The starting design was a 78-residue minibinder modelled against a putative bacterial pterin-4-alpha-carbinolamine dehydratase.

Target: MQCNLASKECIPCKGDVPPLAEKELADLLENLGNSWEVAEGKKLTKEYKFGNFREALAFTNRVGELAESQGHHPEIHLAWGRVKLVIRTHKIDGLTESDFILAAKADQLPR

Starting design: MDFEDLFSDEFLDRAAKAMKEDPEIELVIRADGYAEREAMYEGLTDEEKEVYEANKGKLLNSFQPNLFVNILYVLSQQ

Predicted structure:
Amino acid sequence: MQCNLASKECIPCKGDVPPLAEKELADLLENLGNSWEVAEGKKLTKEYKFGNFREALAFTNRVGELAESQGHHPEIHLAWGRVKLVIRTHKIDGLTESDFILAAKADQLPR
Amino acid sequence: MDFEDLFSDEFLDRAAKAMKEDPEIELVIRADGYAEREAMYEGLTDEEKEVYEANKGKLLNSFQPNLFVNILYVLSQQ
């Protein structure tokens, strides 16, 4: 099921896209797996670990390229040996399927 | 420091050393910062745009010019 999420494309949020219902969020989170967490009911978060700063920065750049290609951008926290991603749909201040799609695609990036 | 130096291995090695020595240093790329990227690019000189385009796709790639400036600012405070 996780491969299905990563194969989709993020859809631009145009107009009034309703936030996902609690059951939909739970199902998507279960499908996503890979240590992703939902914070505050409205953000997806995950921290990736690396052996040094250059590896973390390279991953940050790959996430940036992914975000540009999908038109959907995370908040990125870069430190020595670690990268934390915080994903949400700003327009609705919450989560949409595109947030989960972006998360799944980030998990497919080379580390 | 010249704009070109922001893409150098020397600058990155200095940044890496500083961040390793101080684990509280964390650089944050805000989600709304991507919306400011176009405005920042348009504010570059023609020469700076050429340097930026020549280094696009490297470690310090096209979506994060603000990250380079933030790293330089943090290092200058050490």

The binder's L27 and I29 paired backbone to backbone with target strand residues L78 and I76. Its first helix lay against target F53, R54 and W80, while its F63 rested on target G64 and I76. All structures and binding changes here were computed, and none was checked by experiment. Mutations always refer to the binder, and each variant was compared with the best so far, the working design.

M19I/K20F changed a methionine that lay on target F53 and A79 and a lysine on target W80, together with N61G at a binder residue lacking steady contact. The variant underperformed in silico. It could not be placed reliably, leaving the cause open.

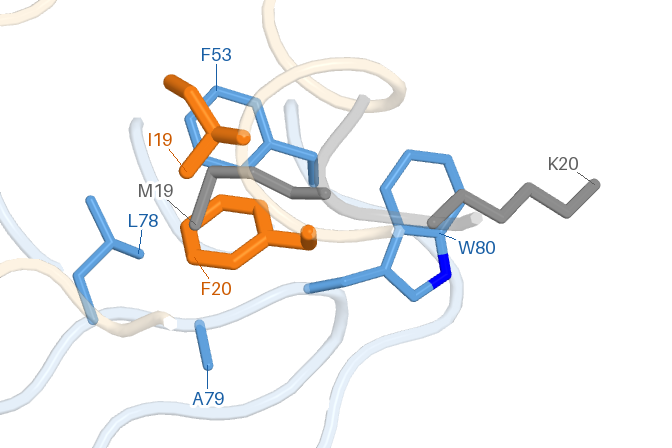
M19I and K20F near target F53, A79 and W80, with old side chains gray, new ones orange and target residues blue. These views use one predicted model apiece and draw its polar contacts as dashes; the description keeps to bonds found in a majority of the models.

M19A shortened the same methionine on its own. It was predicted to stabilize the complex greatly and became the working design. The binder shifted: A19 met target F53 and W80, and binder E4, R30 and A31 reached target L57, E75 and H73, respectively, although some contacts, including binder P23's hydrogen bond to target R82, were lost. The small side chain probably let the helix settle differently against the aromatic rings.

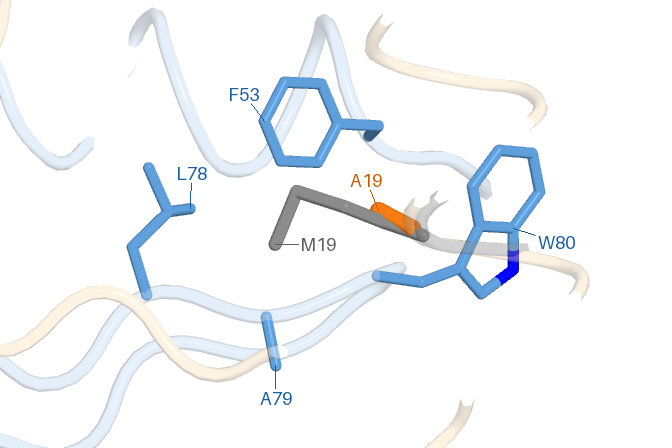
M19A beside target F53, A79 and W80.

F3P/A31S/F63H altered the residues touching target N61, H73 and, for F63, a patch formed by G64, A67, H73, P74 and I76. It came out far behind in the prediction. S31 kept its contact, but P3 and H63 held none steadily, suggesting that one or both phenylalanines had supplied important nonpolar surface.

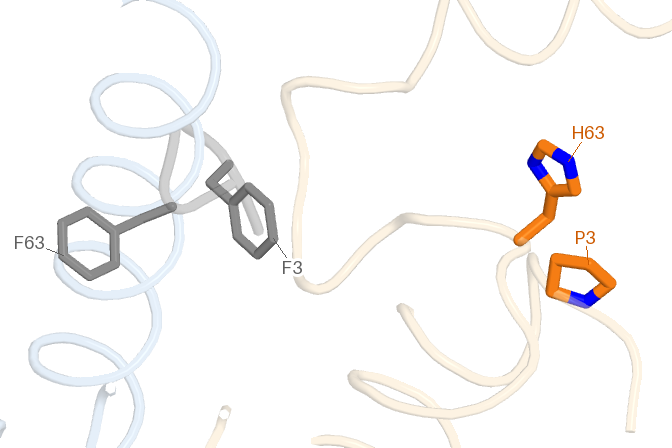
F63H and F3P, with the old binder laid onto the new pose and no target residue close enough to draw.

D9A/D13N/A31H replaced both aspartates that formed salt bridges with target R54, plus the alanine on target H73. The combination was computed to be highly unfavorable. No dependable pose emerged; leaving the arginine without its acidic partners was one plausible cause.

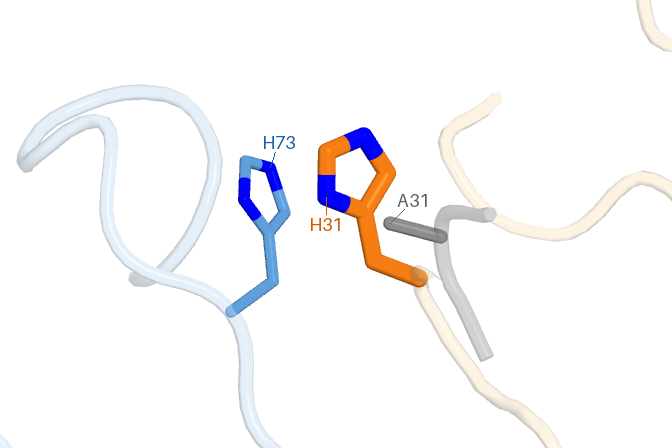
A31H beside target H73.

E26Y/N61M/I71H changed a glutamate hydrogen-bonded to target H77, an asparagine against target E68 and an isoleucine on target L57. Affinity was expected to fall sharply. The binder's placement became uncertain, so no one mutation could be blamed.

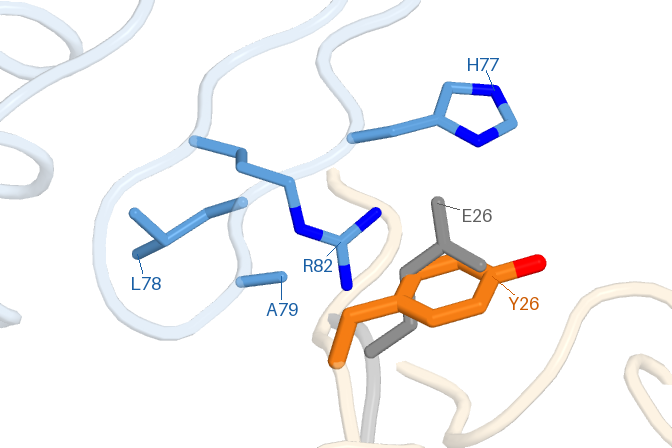
E26Y near target H77 and R82.

D9E lengthened an aspartate that held target R54 by a salt bridge and a backbone hydrogen bond. It came out behind in the prediction. Both interactions survived, so the contacts did not explain the loss, though a more flexible side chain may cost more to fix in place.

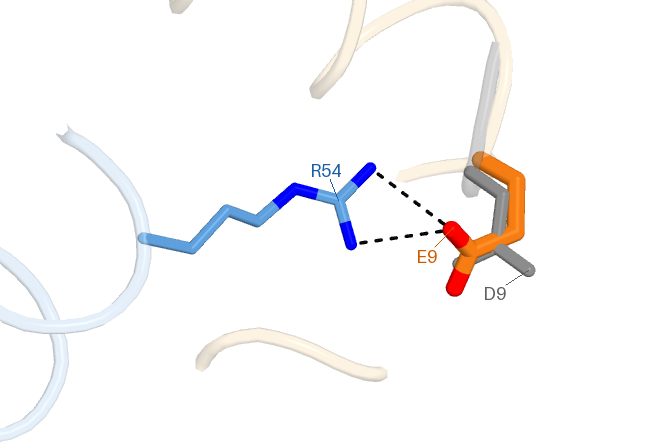
D9E beside target R54.

R14K exchanged one positive residue for another at a first-helix position with no steady target contact. This was predicted to destabilize the complex severely. No reliable pose was found, a result the contacts could not account for.

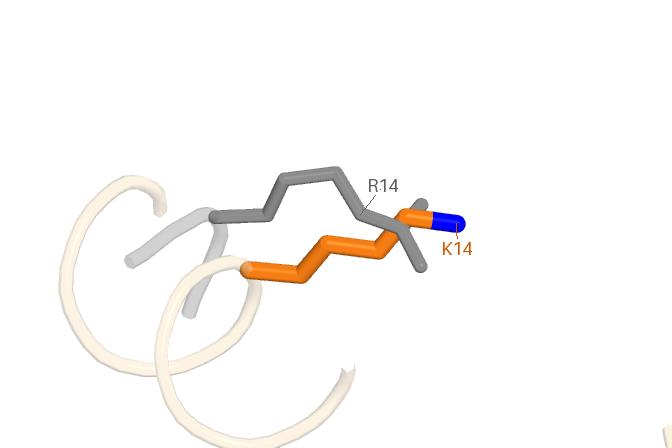
R14K, with no target residue close enough to draw.

I29M/R30H/A31S changed consecutive residues that met target I76, E75 and H73, respectively. The variant underperformed badly in silico. M29 kept the strand pairing and reached target L78, H30 hydrogen-bonded to E75, and S31 stayed on H73. Binder F63, however, slipped off target H73 and P74, and binder S62 lost its backbone bond to target E68, which may have outweighed the local gains.

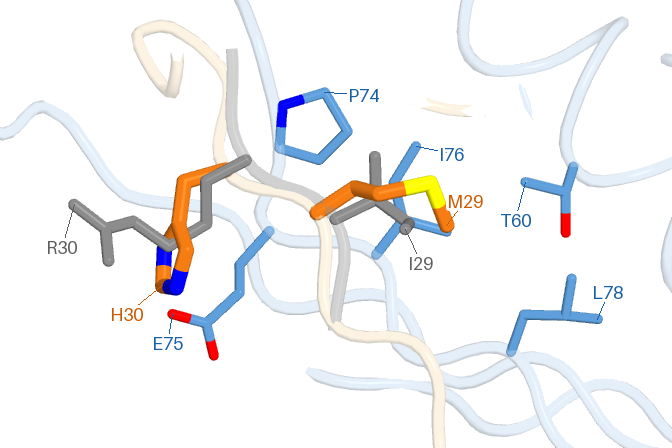
I29M and R30H near target E75, I76 and L78.

V28L/R30H/Q64L replaced a valine on target E75 and H77, the arginine on E75 and a glutamine hydrogen-bonded to target N61. A large reduction in affinity was expected. H30 stayed on E75, but L28 touched only H77 and L64 merely grazed target N61. Valine's preference for strands may have mattered, although it was not tested separately.

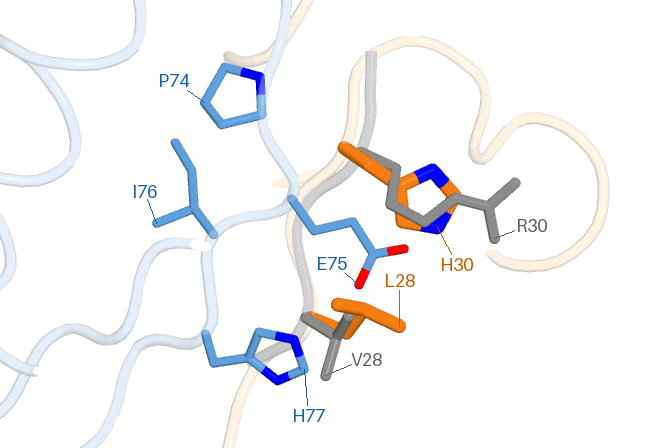
V28L and R30H near target E75 and H77.

F3W/D9E/E26L altered the residues contacting target N61, R54 and H77, respectively. It fell far behind in the prediction. W3 added contact with target L57 as binder E4 lost it, E9 still held R54, and L26 lay on H77 without a hydrogen bond. That missing bond may have compounded the penalty already seen for D9E.

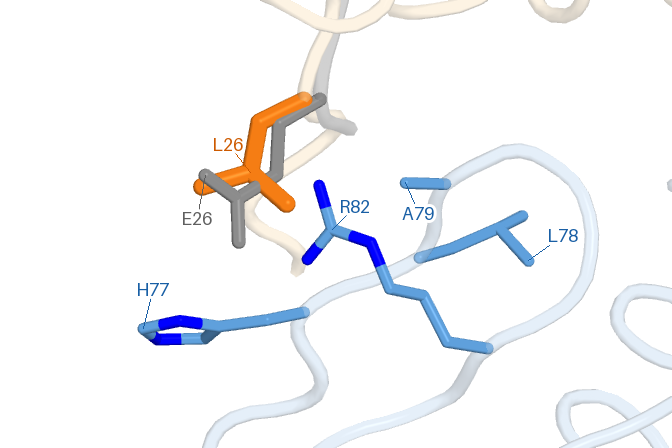
E26L near target H77 and R82.

F3I/F63D/Q64H changed the phenylalanine and glutamine that touched target N61, along with the ring on the target patch around G64 and I76. The set was computed to be strongly unfavorable. No trustworthy pose resulted, possibly because aspartate brought a charge to a surface suited to an aromatic ring.

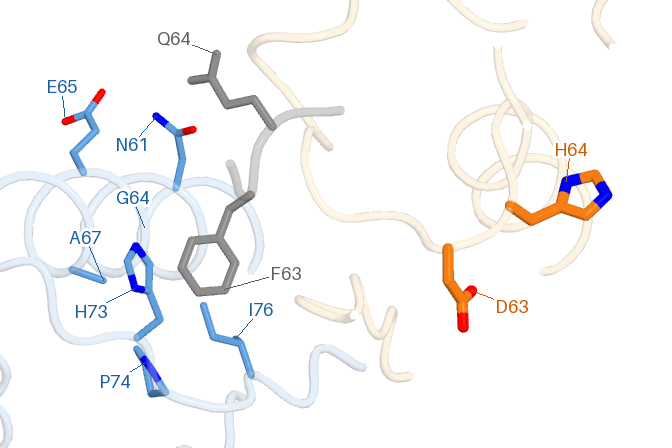
F63D and Q64H near target N61, G64 and I76, with the variant laid onto the earlier design's pose.

L12V/E26K/S62A replaced a leucine on target R54 and residues hydrogen-bonded to target H77 and E68. The complex was predicted to be much less stable. Its arrangement was unresolved, but lysine near target R82 could have been repelled, and alanine lacked serine's hydroxyl for bonding to E68.

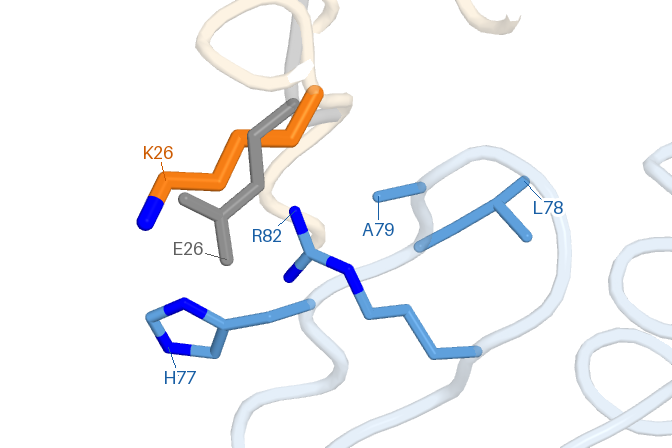
E26K near target H77 and R82.

R30E/E48F/F63Y changed the arginine on target E75, a glutamate with no steady contact and the phenylalanine on the G64 patch. It outperformed the working design in silico and took its place. Y63 retained the ring's contacts and added a hydrogen bond to the backbone of target P74, a plausible source of the gain, though no mutation was isolated. E30 sat near the like-charged E75, F48 made no steady contact, and binder Q64 lost its bond to target N61.

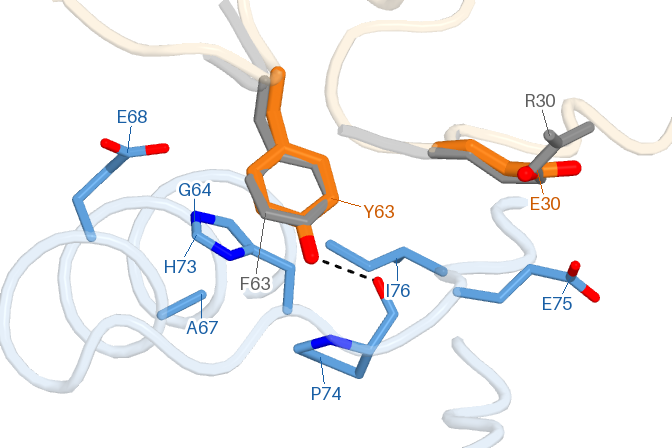
F63Y and R30E near target G64, P74, E75 and I76.

A16G/I29Y/Y63F altered an alanine on target F53, the isoleucine paired with target I76 and the tyrosine bonded to target P74. It was expected to reduce affinity considerably. G16 only brushed F53 and W80 of the target, Y29 gave up the strand pairing for target H73, and F63 moved toward target T60 and N61. Binder D13 also lost its salt bridge, so several anchors seemed to have loosened together.

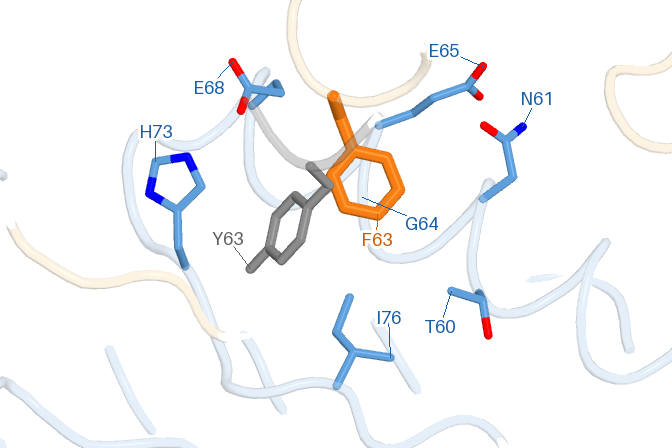
Y63F near target T60, N61, G64 and I76.

Y34K replaced a second-helix tyrosine that by then had no steady target contact. The prediction was essentially unchanged, and the mutation was not kept. Lysine made no steady contact either, consistent with a position outside the interface.

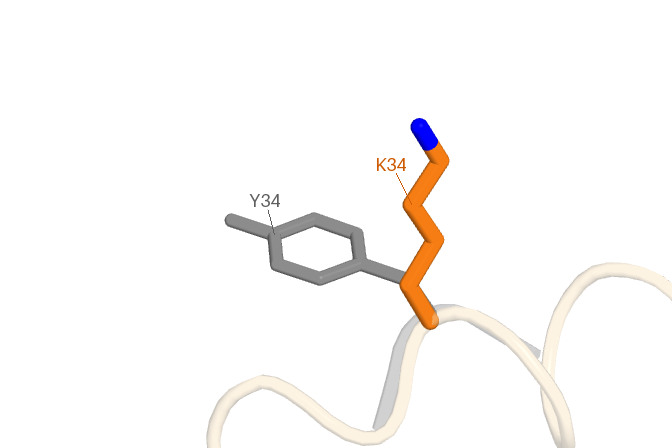
Y34K, with no target residue close enough to draw.

L12I/I29L/Y63F changed the residues meeting target R54, I76 and the patch including P74, respectively. In silico, it underperformed by a wide margin. I12 and L29 kept their partners, but F63 lost target A67, H73 and P74. Phenylalanine had covered these in an earlier working design, so the accompanying mutations may have contributed alongside the missing hydroxyl.

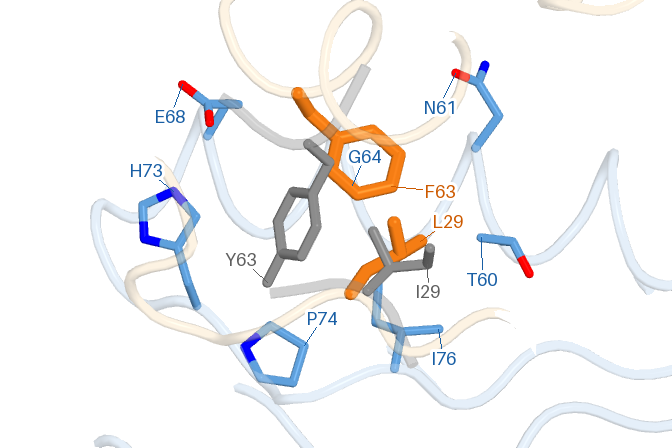
Y63F and I29L near target T60, G64, P74 and I76.

F3N/A16V/E30V replaced a phenylalanine on target L57 and N61, the alanine on target F53 and the glutamate beside target E75. It was computed to be very unfavorable. V30 removed the like-charge pairing and V16 added contact with target R54 and W80, yet N3 had no steady partner and binder D9 released R54. Valine's bulk may have displaced the helix, adding to the loss of the ring.

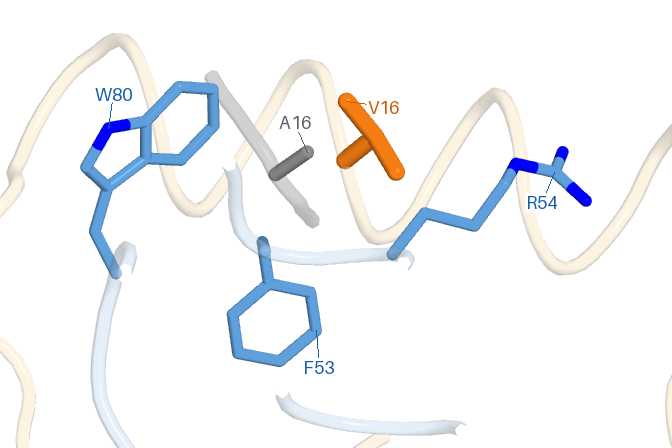
A16V near target F53, R54 and W80.

The best design overall carried M19A/R30E/E48F/F63Y. It came out far ahead of the start in the prediction, with a confidently modelled interface.

Final design: MDFEDLFSDEFLDRAAKAAKEDPEIELVIEADGYAEREAMYEGLTDEFKEVYEANKGKLLNSYQPNLFVNILYVLSQQ

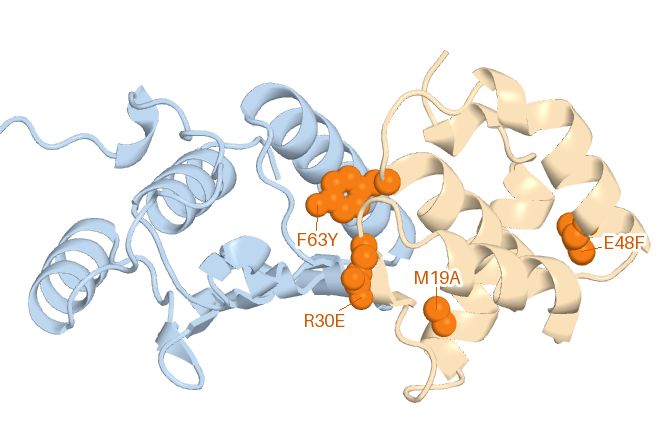
The whole final complex, with the target pale blue, the binder pale orange and side chains differing from the start as orange spheres.

The predictions favored a binder whose residues 27 and 29 paired with target L78 and I76, with V28 between them and E26 bonding to target H77 and R82. Along the first helix, they favored alanines at 16 and 19 against target F53, K20 on target W80, and D9, L12 and D13 around target R54. Binder F3, L67 and I71 supplied nonpolar cover for target L57, and S62 hydrogen-bonded to target E68. Position 63 suited an aromatic ring, with tyrosine also reaching the backbone of target P74.

The predictions argued against restoring methionine at 19, lengthening D9 or substituting lysine for R14. Less certainly, since these mutations came in groups, they discouraged removing the acids facing target R54 and R82, giving up the ring at 3, disturbing the paired strand, or placing histidine or aspartate at 63.